Designing a minibinder for an archaeal 6-pyruvoyl tetrahydropterin synthase family protein

How do you hold on to a surface where charged loops run alongside strands bearing aromatic rings? That is the problem at this site on an archaeal protein of the 6-pyruvoyl tetrahydropterin synthase family. Its lysines and arginine offer positive tips on long hydrocarbon stems, while its tyrosines and histidines offer both flat faces and hydrogen bonds.

Here is the target: MLLEIDGWKVGLKFSASHFIPSHHKCSRLHGHDYGVRLRIFGETKDHILYDFVELKNEVRSLCEELDHKLLIPKSKKYIRHHIKDDRIYVSFEDKHYVFPKGDVTIIPVNLITAEELARYFSKKVLERIRFPENVKGIEICVDEGPGQGACNYIPLGDEK

And here is the starting binder, 90 residues long: SEIFLDYLLAINFDKNGNPVINDALAEGLSREQQIEKLKKVITALKYNIEKKKEQLKTDTENPEWIQFDIDVFKEDLKDAKEALKEVEAQ

A model of the two together, with the target as the first chain:
Amino acid sequence: MLLEIDGWKVGLKFSASHFIPSHHKCSRLHGHDYGVRLRIFGETKDHILYDFVELKNEVRSLCEELDHKLLIPKSKKYIRHHIKDDRIYVSFEDKHYVFPKGDVTIIPVNLITAEELARYFSKKVLERIRFPENVKGIEICVDEGPGQGACNYIPLGDEK
Amino acid sequence: SEIFLDYLLAINFDKNGNPVINDALAEGLSREQQIEKLKKVITALKYNIEKKKEQLKTDTENPEWIQFDIDVFKEDLKDAKEALKEVEAQ
């Protein structure tokens, strides 16, 4: 049994900017509208697979934390950054940027890609929500605009 | 010239979002190999900091961004020294 939540339709979305080094256009500061899609896999218990309310609220809260922000990966492997006073200094290649630190959210990932955002959302959901035993897996997709994104599947109660 | 920064990777994140140590402590290395790579990273960071401090004394065109480089290298040096102590204690 599968339940779906399409965040583009129910308002699990955020607008954010980023840069991806070493990819021509994407290495420039730019942004996307992001939408989060959710799938829950399992068996019904008392004719119900899962009650969405807590999951939707948690994902909405995560979207609000990222909304209207410049997203910076915490890893300094690709994008170097340093906070000094109320500013964040950002540099990669020959580019230099300074932003108010309040305009930025630092995410514990290597790059702000759809794939790494999908993993980040998965991690935060699994930290904050305890799924009942009849839920056997979750899938979280992060789209960069409708129709293009990355999905991360997490099995729950894997017996192998 | 500067030593390549690929020795200076501080933190990566795995598929579960957990911090992992970069190429200096790549999986599959023995404890002794990890210690050797961390010592090389520490040596490279110290060298780069001193080169940047010397550049800061003589090159005034971009002093703020030279200081930024020093500050980031110092953070990485602290992290590399802590990682070395942890590996040595195993």

Every structure we discuss is a computed model, and every verdict on binding is a prediction drawn from the modelled interface, with nothing measured.

At the outset, the binder's third helix lies on the target's strands, with W65 against Y89, V90, S91 and H96 through V98, and F68 beside it. Binder D69 pairs with target R80, and binder E75 and D76 with target K76, while the binder's first strand meets the loops. We compare each variant with the baseline, meaning the best design so far.

We begin with E to D at position 64, in the third helix, where the glutamate rests against target Y89 and hydrogen bonds to it. The predicted change in binding is a decrease. The model cannot place this variant reliably, so we have no new contacts to read. Aspartate keeps the charge but may be too short to reach the tyrosine.

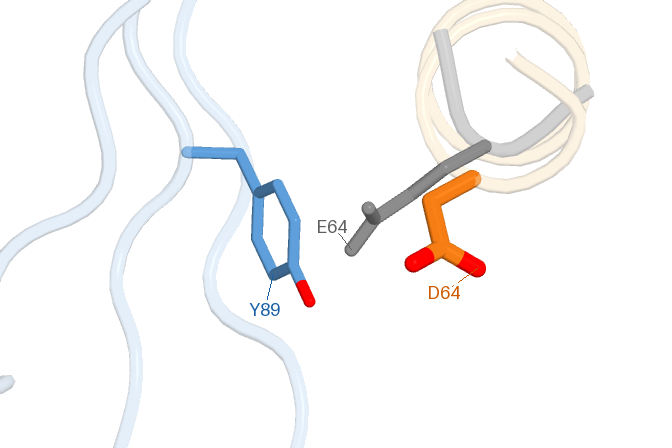
E to D at position 64 beside target Y89, with the old side chain in gray, the new one in orange and the target in blue. These views use one predicted model apiece and draw its polar contacts as dashes; the text goes by what most predictions agree on, which may be fewer bonds.

Now take N to Q at position 12 together with E to F at position 64. The asparagine, in the first strand, only grazes target S75, K77 and N110, and the glutamate meets Y89. This variant is predicted to bind less strongly than the baseline. Its placement is again uncertain. Losing the hydrogen bond to Y89 could explain both results at position 64, though the glutamine may contribute here.

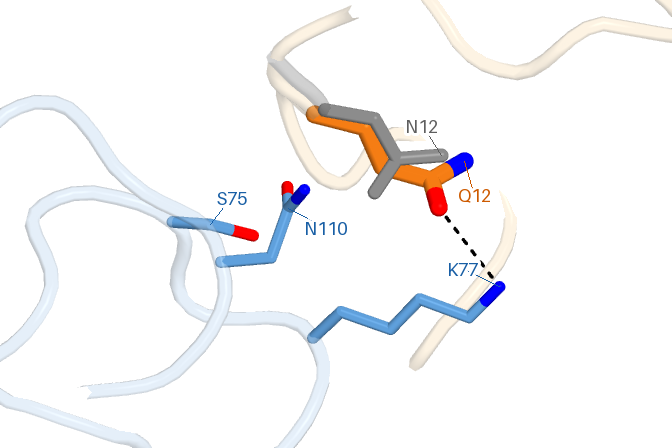
N to Q at position 12, with target S75, K77 and N110.

Next is F to I at position 68, whose ring sits among target R80, H81, H82, Y89 and S91. Set against the baseline, the variant is a far weaker binder in the prediction. No dependable arrangement emerges. A branched side chain probably cannot cover these residues as a flat ring does.

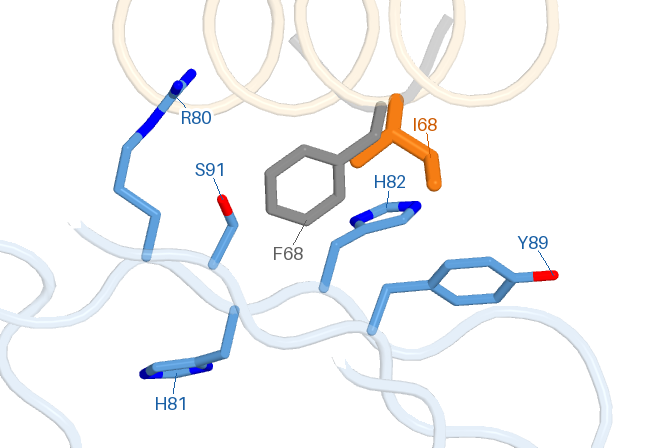
F to I at position 68, laid onto the earlier design's pose, with target R80, H81, H82, Y89 and S91.

Farther along that helix we try K to A at position 78, where the lysine makes no lasting contact with the target. The mutation seems to do little to predicted binding. Alanine makes no contact either, and since it suits a helix, it is presumably easy to accommodate.

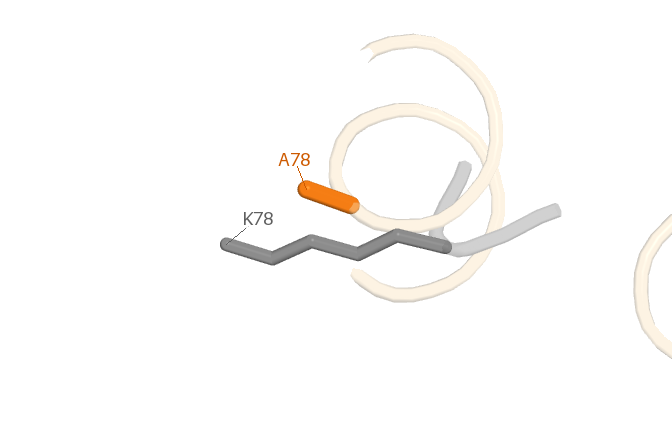
K to A at position 78, with no target residue near enough to draw.

Consider F to L at position 73, a third-helix residue that just brushes target R80. After this mutation, the binder is expected to lose affinity. The model no longer settles on a binding arrangement. So slight a contact hardly explains that, although the ring might support the binder's own packing.

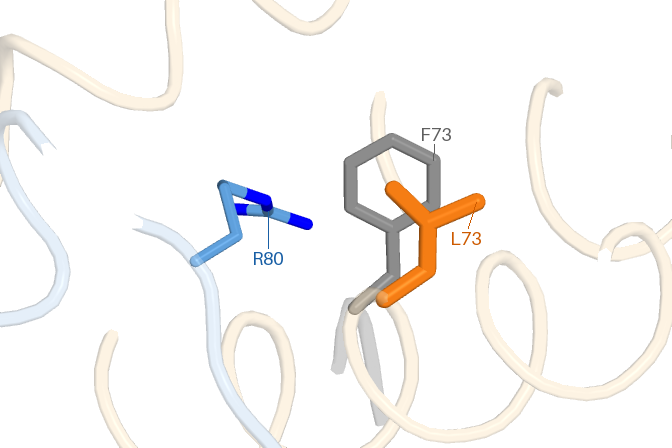
F to L at position 73, near target R80.

Then comes E to D at position 75. The glutamate forms a salt bridge with target K76, and both leans on and hydrogen bonds to H82. This variant should, by the model, bind about as well as the baseline. Aspartate gives up the packing but keeps both polar interactions, suggesting that a shorter acid is enough.

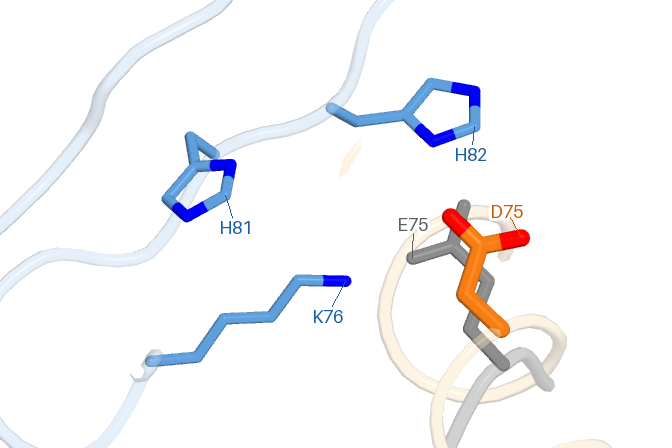
E to D at position 75, with target K76, H81 and H82.

Over in the first helix, we make A to S at position 10, where alanine has no persistent target contact. The predicted change in binding is a large increase, and this becomes our baseline. Serine itself only skims target K77, but the whole binder shifts. Binder F4 now lies against target K74, Y7 against K76, and P19 against R80. The gain probably comes from this repositioning, though the contacts do not tell us why a hydroxyl brings it about.

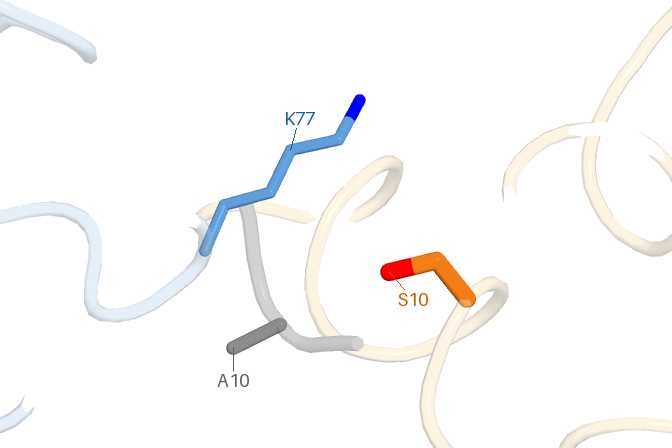
A to S at position 10 near target K77, with the old binder laid onto the new pose.

Carrying S10 forward, we try D to E at position 23, a loop residue that forms a salt bridge with target K77. The variant is predicted to bind about as strongly as the baseline, which stays. Glutamate loses the salt bridge but lies along K77 and hydrogen bonds to target Y78, apparently an even trade.

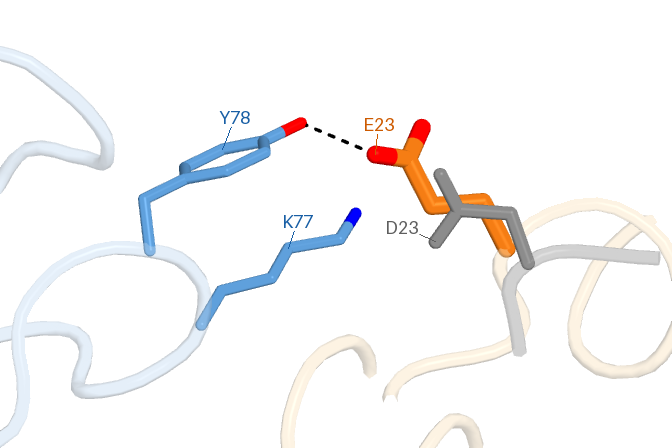
D to E at position 23, with target K77 and Y78.

Now we pair I to Q at position 21 with E to P at position 75. The isoleucine, in the second strand, rests on target K77, and the glutamate engages K76 and H82. Against the baseline, this is a weaker binder in the model. Glutamine moves to target Y78 and proline keeps no steady contact, although binder D71 gains a backbone hydrogen bond to H82. The lost salt bridge, proline's strain on the helix or the lost packing on K77 could each be responsible.

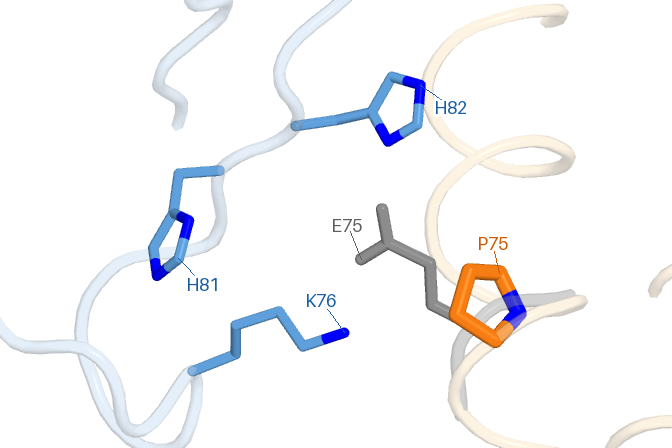
E to P at position 75, with target K76, H81 and H82.

Another pair is D to L at position 6 and V to I at position 72. The first-helix aspartate has no stable contact at this stage, while the third-helix valine touches target K76. Together they seem to hurt predicted binding badly. Leucine finds no partner, isoleucine lies against R80 and H82, and binder F4 loses target K74. Extra bulk may disturb the fit, or the lost negative charge may matter beside so many lysines; we cannot separate the two.

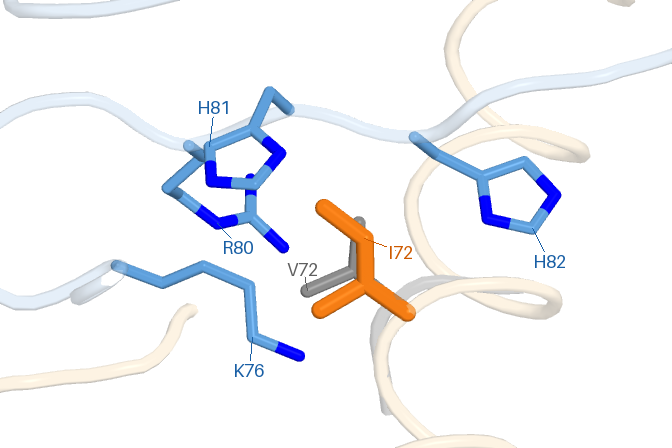
V to I at position 72, with target K76, R80, H81 and H82.

We turn to F to I at position 4 with K to P at position 46. The phenylalanine covers target K74, S75, P108 and V109, while the lysine, in the second helix, has no regular contact. After these mutations, the binder shows a predicted gain in affinity, and both join S10 in the baseline. I4 retains only K74, but neighboring binder I3 now reaches K74, S75 and P108. Binder P19 leaves R80, and E75 leaves H82. The smaller side chain may let the first helix settle better, yet proline, still without target contact, could act through the fold. Neither earns the credit alone.

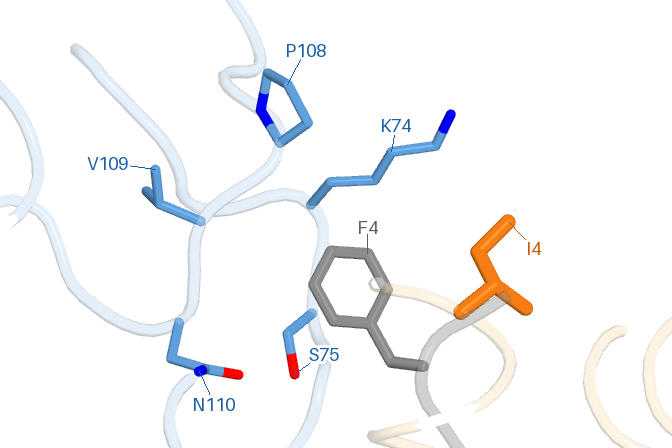
F to I at position 4, with target K74, S75, P108, V109 and N110.

From there we try D to E at position 6 and I to V at position 21. The aspartate now forms a salt bridge with target K77, which the isoleucine also touches. The variant should bind roughly as well as the baseline, according to the model. Glutamate only brushes K77 and N110, while valine stays on K77. That salt bridge appears dispensable, at least in this combination.

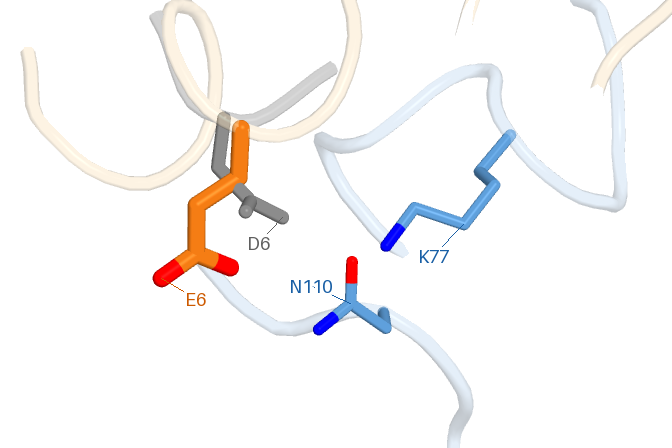
D to E at position 6, with target K77 and N110.

What about I to M at position 21, again replacing the isoleucine on target K77? The predicted change in binding is essentially none. Methionine keeps the contact, so the lysine's stem seems to accept nonpolar partners of several shapes.

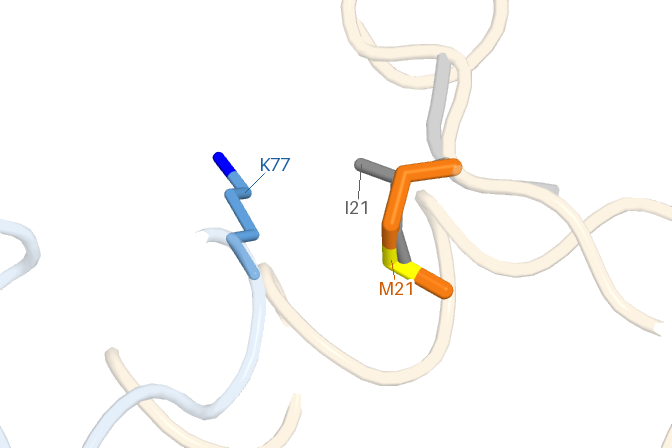
I to M at position 21, against target K77.

Next we combine Y to D at position 7 with F to V at position 68. The tyrosine lies on target K76 and K77, and the phenylalanine among R80, H81, H82, Y89 and S91. This variant is predicted to bind far less strongly than the baseline. The model finds no trustworthy placement. Valine plausibly fails as isoleucine did at position 68, so we cannot judge the tyrosine's separate worth.

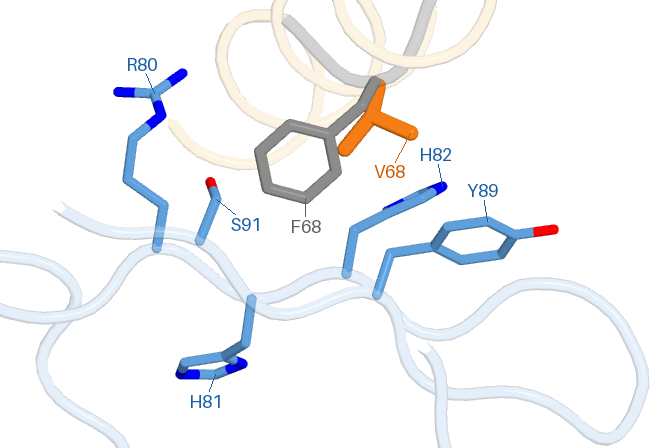
F to V at position 68, with target R80, H81, H82, Y89 and S91.

Now take F to W at position 68, replacing the ring in that same patch. Set against the baseline, the variant is a much weaker predicted binder. Tryptophan touches the same target residues, and binder V72 and E75 pick up H82, but binder W65 loses V90 and S91. The larger ring probably displaces its neighbor. With the smaller replacements, this suggests a close fit around phenylalanine.

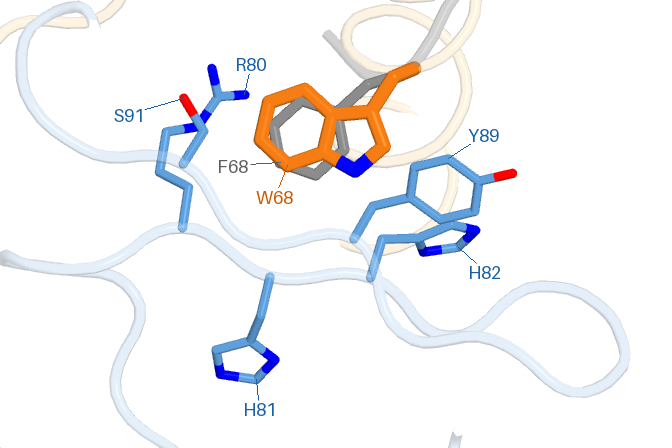
F to W at position 68, with target R80, H81, H82, Y89 and S91.

We revisit F to L at position 73 on the current baseline, where the ring still grazes target R80. The mutation seems to leave predicted binding about unchanged, and the baseline stands. Leucine makes no steady contact, and binder V72 loses R80. The same mutation was unfavorable earlier, so its cost apparently depends on the rest of the design.

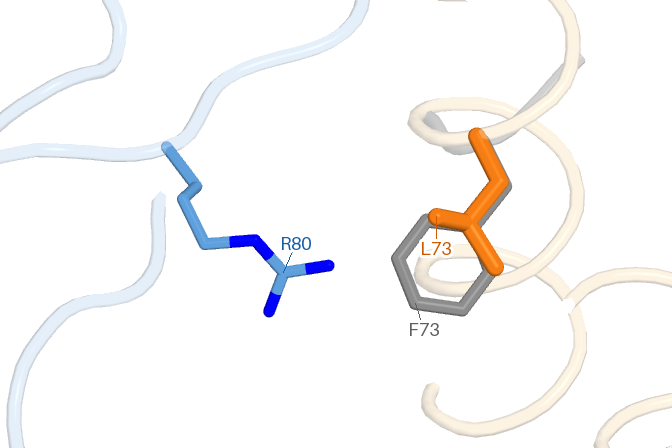
F to L at position 73, beside target R80.

The best design therefore carries F to I at position 4, A to S at position 10 and K to P at position 46. It has a confidently modelled interface and is predicted to bind far better than the start.

Its sequence is: SEIILDYLLSINFDKNGNPVINDALAEGLSREQQIEKLKKVITALPYNIEKKKEQLKTDTENPEWIQFDIDVFKEDLKDAKEALKEVEAQ

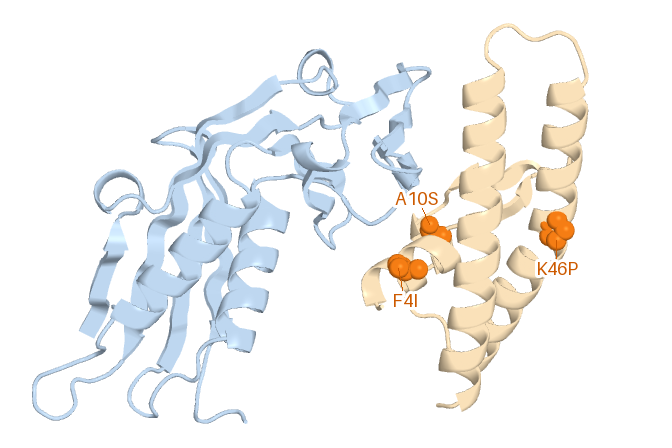
The final complex, with the target in pale blue, the binder in pale orange and the side chains that differ from the start as orange spheres.

So what does this target want? On its strands, the predictions favor the binder's aromatic pair, W65 and F68. Position 68 prefers phenylalanine to anything smaller or larger that was tried, while W65 was never varied. Around them, binder acids meet target bases: D69 with R80, D71 with K84, and E75 and D76 with K76. Either acid serves at position 75, and glutamate was preferred at 64 in the starting design.

On the target's loops, the predictions favor serine at binder position 10 and nonpolar packing along the lysines. Binder I3 and I4 meet K74, with I4 supported only alongside P46. Y7 lies on K76 and K77, and a hydrophobic residue at 21 joins the acids at 6 and 23 around K77. They argue against resizing F68, against combining glutamine at 21 with proline at 75, and against combining leucine at 6 with isoleucine at 72.